Substitutions in a nanobody designed against flavodoxin

The target is flavodoxin from Lachnospiraceae bacterium: MSKVAIIYYSQTGNTKAMAEGIAEGVRANGGEATLYIPQEVKPYMVRDCSAIALGCPAMRFEQLDDDIFEPAYEAIKPEFPGKKIALFGSYGWGGGEWMRTWEDEIQKEGIQLAAESVICCETPNSEVMEECRQLGRKLS

The starting nanobody, numbered sequentially like the target, is: QVQLVESGGGLVQPRGSLRLSCAASGFDGTFKLSSWYRQAPGKEREMVSTILRDGSNKNYSDSVKGRFTISRDNAKNTVYLHMNSLKPEDTAVYYCNAYSSGLDPWGQGTQVTVSS

All structures and binding effects here are computed estimates, which experiments would have to confirm.

1. The first mutant has threonine in place of the binder's Asp28, and predicted affinity is essentially unchanged. Neither side chain at this CDR1 position keeps a steady contact with the target. Hydrogen bonds from binder Asn59 and Ser100 drop out at no evident cost. The starting design remains the current lead.

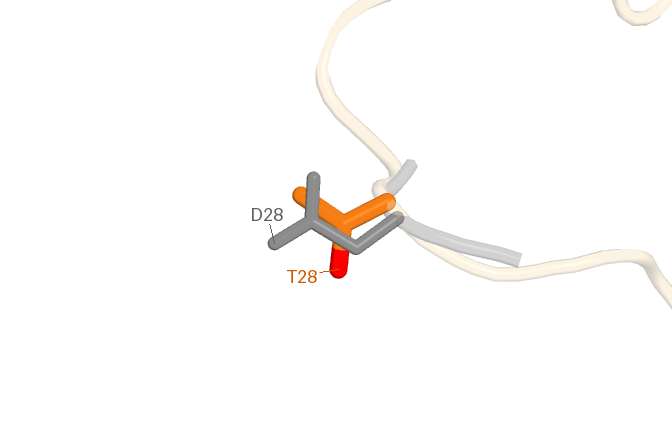
Threonine (orange) in place of Asp28 (gray), with no target residue, otherwise shown in blue, near enough to draw. The close-ups each come from a single predicted structure, whose polar contacts are dashed; the text goes by what most predictions agree on, which may be fewer bonds.

2. Proline in place of Tyr99, in CDR3, scores far below the current lead. The tyrosine lies against target Arg100 and Glu103 and hydrogen-bonds to the glutamate. Proline has neither its reach nor its hydroxyl and may also distort the loop, though the mutant gives no reliable structure to check.

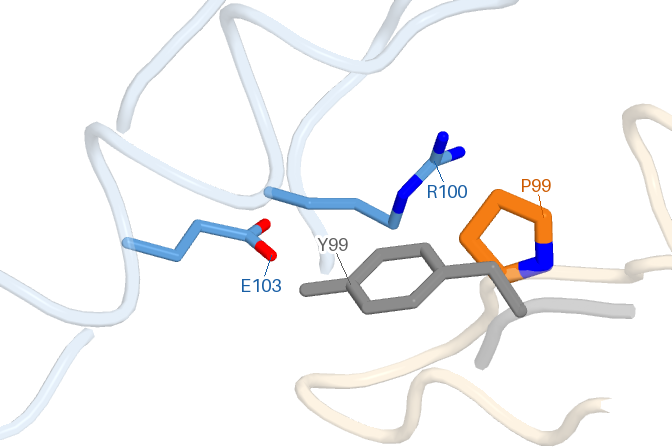
Proline in place of Tyr99, beside target Arg100 and Glu103.

3. This mutant combines glutamate in place of Leu52 in CDR2 with lysine in place of Ser101 and alanine in place of Asp104 in CDR3. The predicted effect is strongly negative. Leu52 rests on target Ile119 and Cys120, Ser101 grazes target Glu116, and Asp104 forms a salt bridge with target Arg100. Putting charge on a nonpolar patch or removing the bridge could hurt, but the new complex is uncertain and the causes cannot be separated.

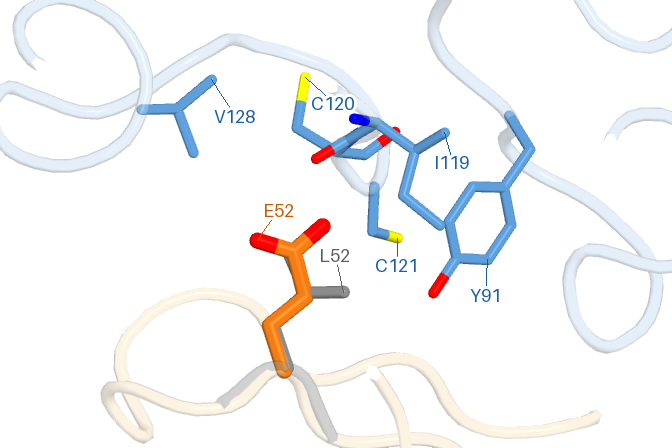
Glutamate in place of Leu52, laid onto the earlier pose near target Tyr91, Ile119 and Cys120.

4. Next come glutamine in place of Leu33, serine in place of Asn57 and threonine in place of Ser101, one in each CDR. Predicted affinity increases. Where leucine made only glancing contact, Gln33 hydrogen-bonds to target Tyr91, Arg100 and the Gly95 backbone. Position 57 trades contacts with target Cys120 and Cys121 for a hydrogen bond to Asn125, while Thr101 leans on target Glu103 and hydrogen-bonds to it. This comparison cannot divide the credit, and all three substitutions enter the current lead.

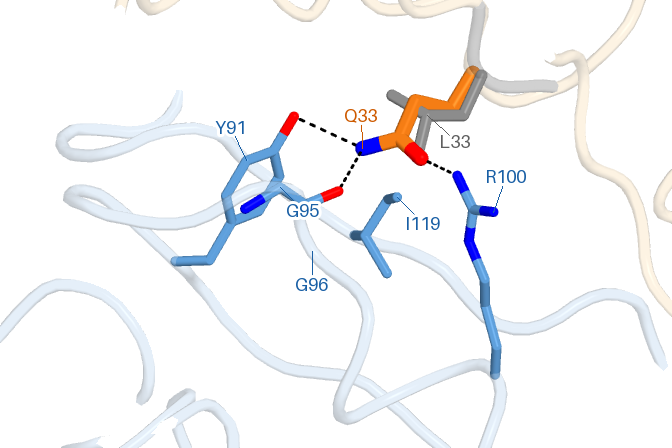
Glutamine in place of Leu33, among target Tyr91, Gly95, Arg100 and Ile119.

5. Tyrosine in place of Asn97, in CDR3, is heavily disfavored by the calculation. The asparagine hydrogen-bonds to target Arg100, and the mutant cannot be placed with confidence. An aromatic ring may be too large for a site that suits a compact polar group.

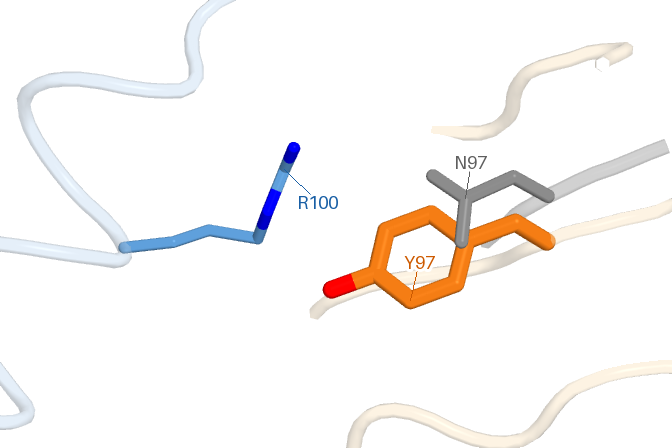
Tyrosine in place of Asn97, next to target Arg100.

6. With lysine in place of Tyr99, predicted affinity decreases sharply. Lysine could in principle pair with target Glu103, the tyrosine's hydrogen-bond partner, but no dependable complex emerges. Plausibly, a flexible positive side chain is a poor replacement for a ring lying against target Arg100, which is also positive.

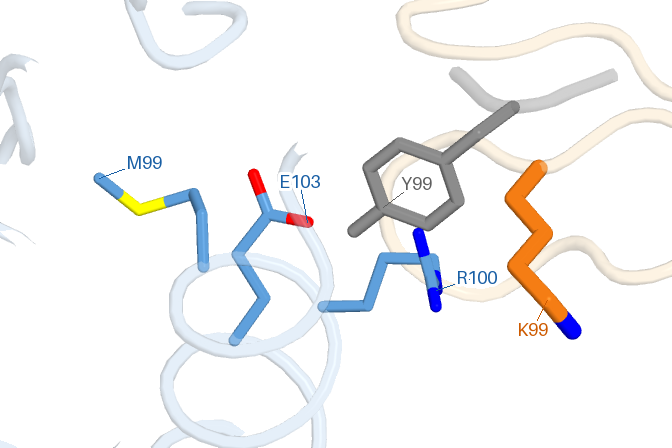
Lysine in place of Tyr99, with target Met99, Arg100 and Glu103.

7. Tryptophan in place of Thr50, in CDR2, is computed to be highly unfavorable. The threonine hydrogen-bonds to target Tyr91 and sits against Gly95. The mutant's binding mode is unresolved, but there is probably too little room for an indole so near the target's backbone.

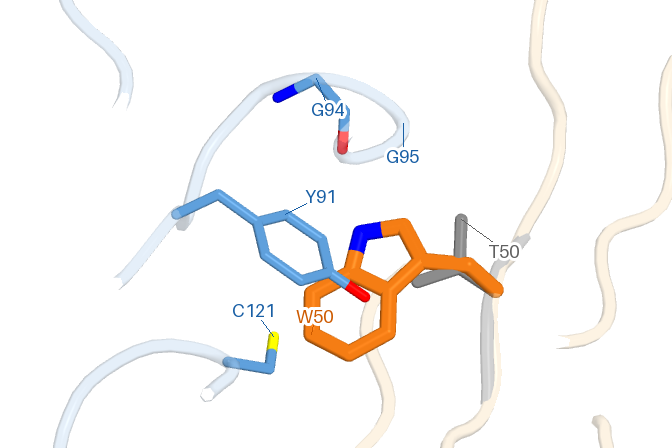
Tryptophan in place of Thr50, overlaid on the earlier pose by target Tyr91, Gly94 and Gly95.

8. Histidine in place of Arg53, arginine in place of Lys58 and isoleucine in place of Thr101 together score far below the current lead. In CDR2, Arg53 forms a salt bridge with target Glu116, while Lys58 only brushes Cys121. Histidine is mostly uncharged, and isoleucine lacks the hydroxyl that Thr101 offers target Glu103. Either loss could matter, but neither is isolated, and the mutant has no trustworthy pose.

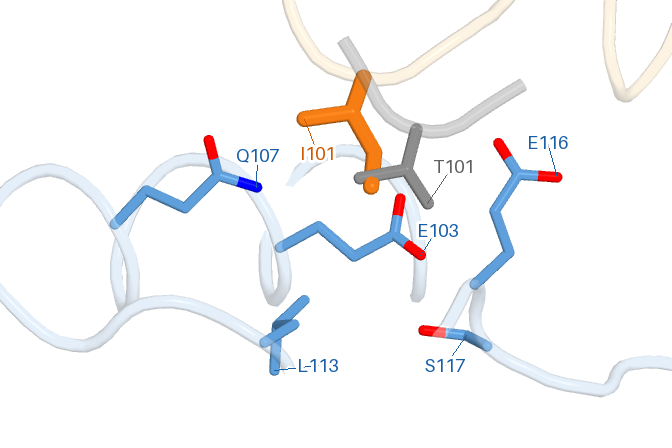
Isoleucine in place of Thr101, near target Glu103, Gln107 and Glu116.

9. Leucine in place of Gln33 restores the starting residue, and the predicted effect is positive. Glutamine's hydrogen bonds give way to packing against target Tyr91, Gly95 and Ile119, suggesting that this spot prefers a nonpolar side chain. Elsewhere, binder Met47 gains contact with target Trp93, while binder Tyr37 and Thr50 lose hydrogen bonds. This becomes the current lead. It follows that the gain in mutant 4 comes from Ser57, Thr101 or both.

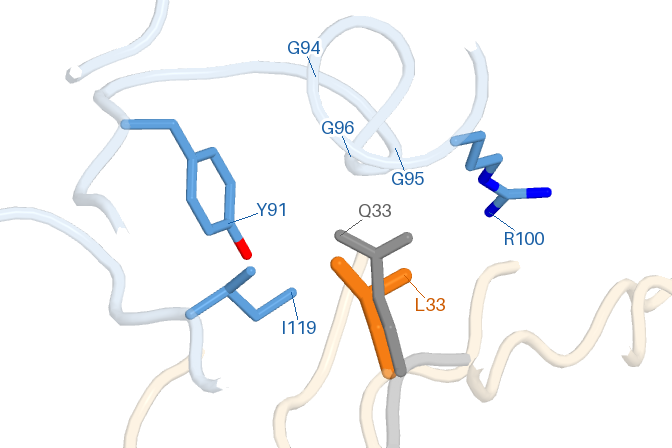
Leucine in place of Gln33, among target Tyr91, Gly95, Arg100 and Ile119.

10. The calculation strongly disfavors arginine in place of Ser57. The serine now only skims target Asn125, whereas arginine packs against target Cys121. However, binder Leu33 loses its packing with target Tyr91 and Ile119, and binder Leu52 also leaves Tyr91. The long side chain seems to gain its contact by unsettling the nonpolar center.

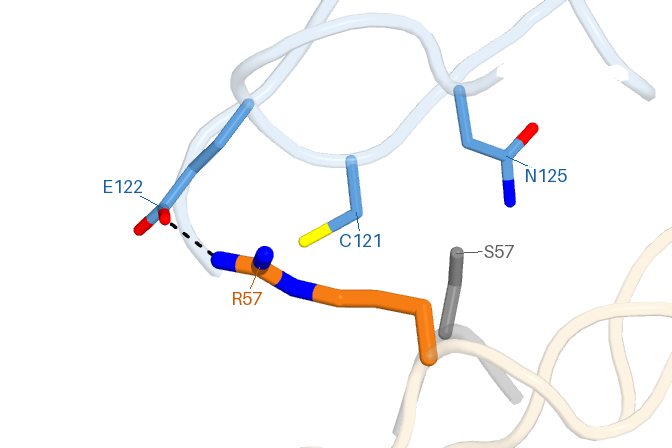
Arginine in place of Ser57, beside target Cys121, Glu122 and Asn125.

11. Alanine in place of Leu33 has a large negative predicted effect. A methyl group probably cannot span the space that leucine fills between target Tyr91, Gly95 and Ile119, and the mutant finds no convincing position on the target.

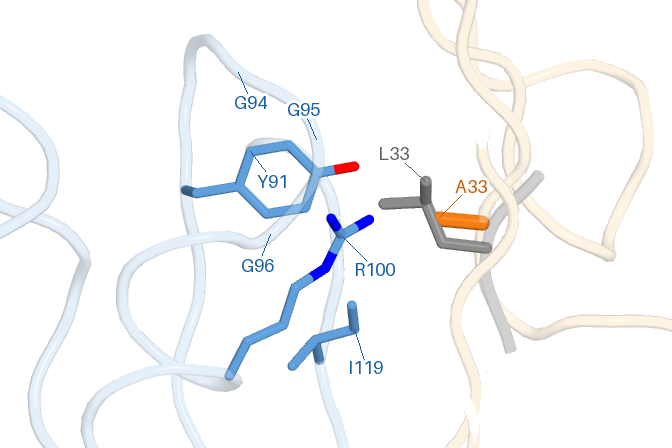
Alanine in place of Leu33, facing target Tyr91, Gly95 and Ile119.

12. Tryptophan in place of Tyr99 scores about level with the current lead. It keeps the packing against target Arg100, Glu103 and Ile119 and adds target Met99, but lacks the hydrogen bond to Glu103, and some contacts elsewhere lapse. An aromatic face thus appears to matter more than the hydroxyl. Tyrosine is retained.

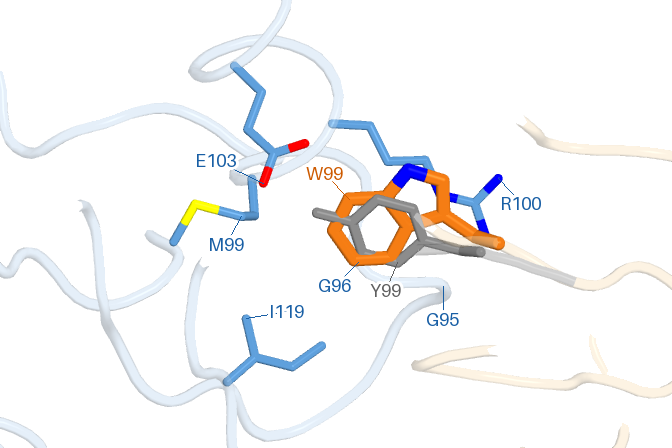
Tryptophan in place of Tyr99, with target Met99, Arg100, Glu103 and Ile119.

13. Glycine in place of Thr50 is computed to be favorable. By now the threonine scarcely reaches target Tyr91 and Gly94, and glycine makes no lasting contact itself. Around it, binder Met47 gains packing with target Gly95 and binder Asn59 with target Cys121, while binder Ser57 hydrogen-bonds to target Asn125. Although binder Leu33 slips off target Tyr91, removing the side chain may let the neighbors settle closer, consistent with the result for tryptophan here. Gly50 joins the current lead.

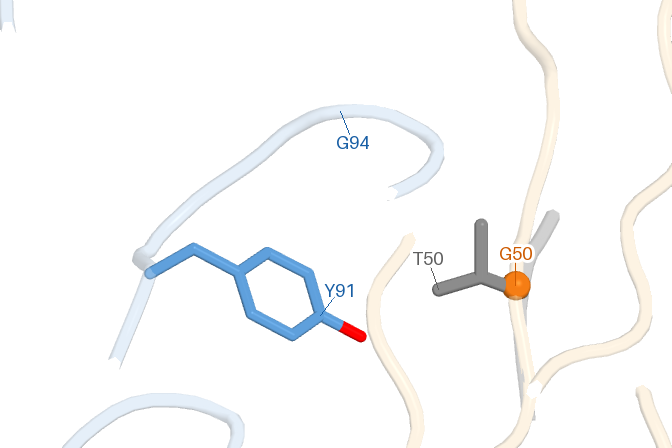
Glycine in place of Thr50, near target Tyr91 and Gly94.

14. With glutamine in place of Lys32, in CDR1, predicted affinity decreases. Glutamine still touches target Glu116 and hydrogen-bonds to the Ser117 backbone, but it loses the salt bridge to Glu103 and the packing against Ile119. Lysine's charge and length likely both help beside these acidic residues.

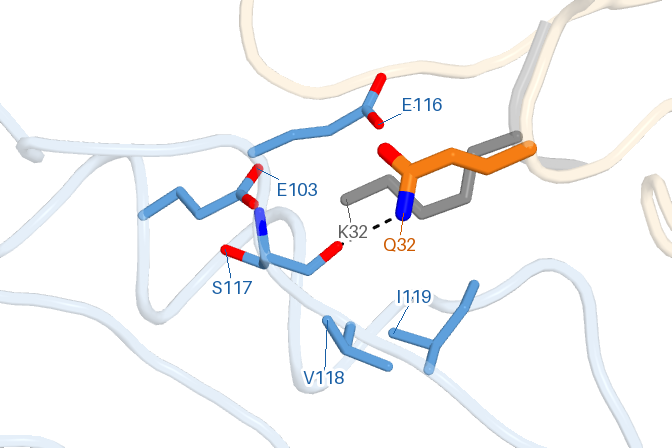
Glutamine in place of Lys32, with target Glu103, Glu116, Ser117 and Ile119.

15. Serine in place of Asp54, in CDR2, scores below the current lead. The aspartate sits near the like charge of target Glu127, but also hydrogen-bonds to target Asn125. Serine removes both the repulsion and that bond. Binder Ser57 and Asn59 lose hydrogen bonds too, although Ser56 forms new ones. The original network is apparently worth more than relief from the repulsion.

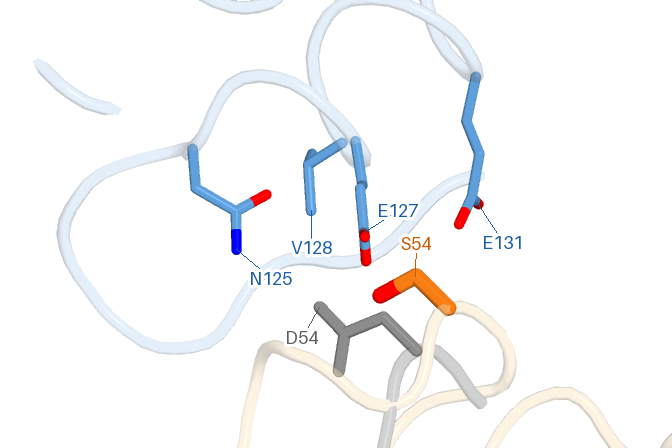
Serine in place of Asp54, beside target Asn125, Glu127 and Glu131.

16. For serine in place of Tyr99, the predicted effect is strongly negative. The model cannot settle on a complex. Serine retains a hydroxyl but is presumably too short to cover target Arg100, Glu103 and Ile119 as the ring does.

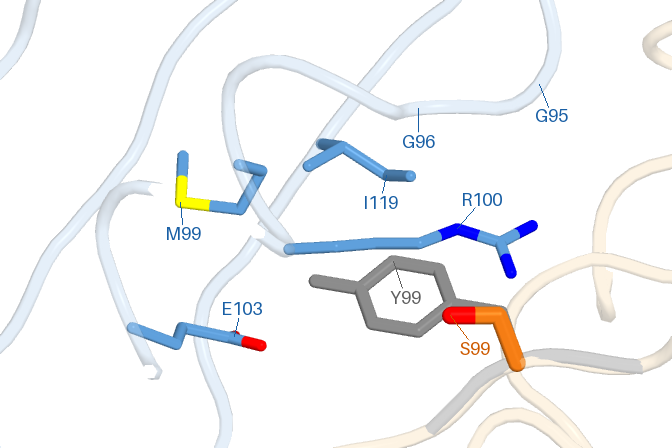
Serine in place of Tyr99, laid onto the earlier pose by target Arg100, Glu103 and Ile119.

17. Asparagine in place of Tyr99 is computed to be very unfavorable. Its amide could hydrogen-bond to target Glu103, yet no reliable arrangement appears. The missing aromatic surface is again the likely reason.

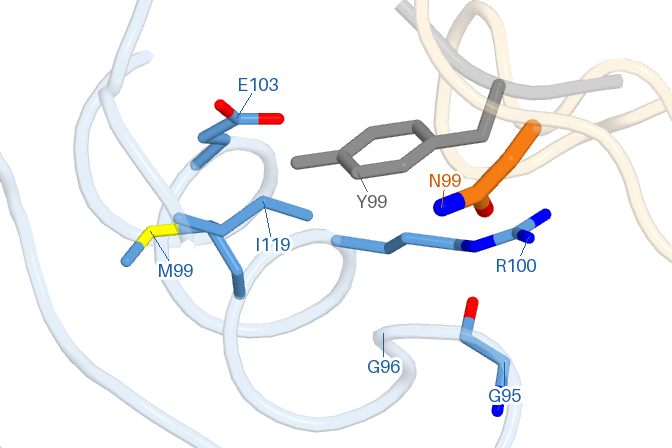
Asparagine in place of Tyr99, overlaid on the earlier pose near target Arg100, Glu103 and Ile119.

18. This mutant carries tryptophan in place of Leu33, threonine in place of Asn59 and proline in place of Tyr99. Predicted affinity decreases steeply. Leu33 fits against target Gly95 and Ile119, while Asn59, in CDR2, hydrogen-bonds to the target's Gly92 backbone and touches Trp93 and Cys121. The new contacts cannot be modelled confidently. Proline alone is strongly disfavored in mutant 2 and could be enough here, so we learn little about the other substitutions.

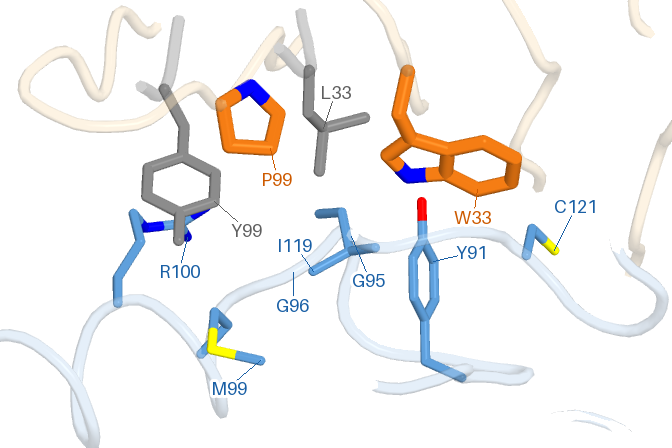
Proline in place of Tyr99 and tryptophan in place of Leu33, near target Tyr91, Gly95, Arg100 and Ile119.

The best design overall is mutant 13, with glycine in place of Thr50, serine in place of Asn57 and threonine in place of Ser101. It scores far above the start, and its interface is predicted with confidence.

Its sequence is: QVQLVESGGGLVQPRGSLRLSCAASGFDGTFKLSSWYRQAPGKEREMVSGILRDGSSKNYSDSVKGRFTISRDNAKNTVYLHMNSLKPEDTAVYYCNAYSTGLDPWGQGTQVTVSS

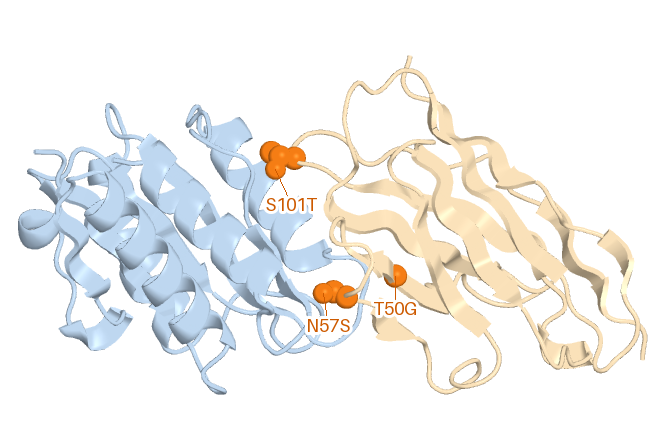
The final complex, with the target pale blue, the binder pale orange and the side chains that differ from the start as orange spheres.

So what does this flavodoxin want from a binder? The predictions favor an aromatic ring at binder position 99, either tyrosine or tryptophan, across target Arg100, Glu103 and Ile119, with leucine at 33 against target Gly95 and Ile119. Binder Leu52 extends this nonpolar center, and framework Met47 covers target Trp93 to Gly95, though neither is tested alone.

Around that center, they favor lysine at 32 for target Glu103, compact asparagine at 97 for target Arg100, and aspartate at 54 with a small serine at 57 for target Asn125. The best design also pairs binder Arg53 with target Glu116 and binder Thr101 with target Glu103, although their separate contributions are unknown. At 50, glycine does best of the residues tried.

The predictions argue against bulky replacements at 50, 57 or 97, a smaller or polar residue at 33, neutralizing 32 or 54, and, most consistently, giving up the aromatic ring at 99.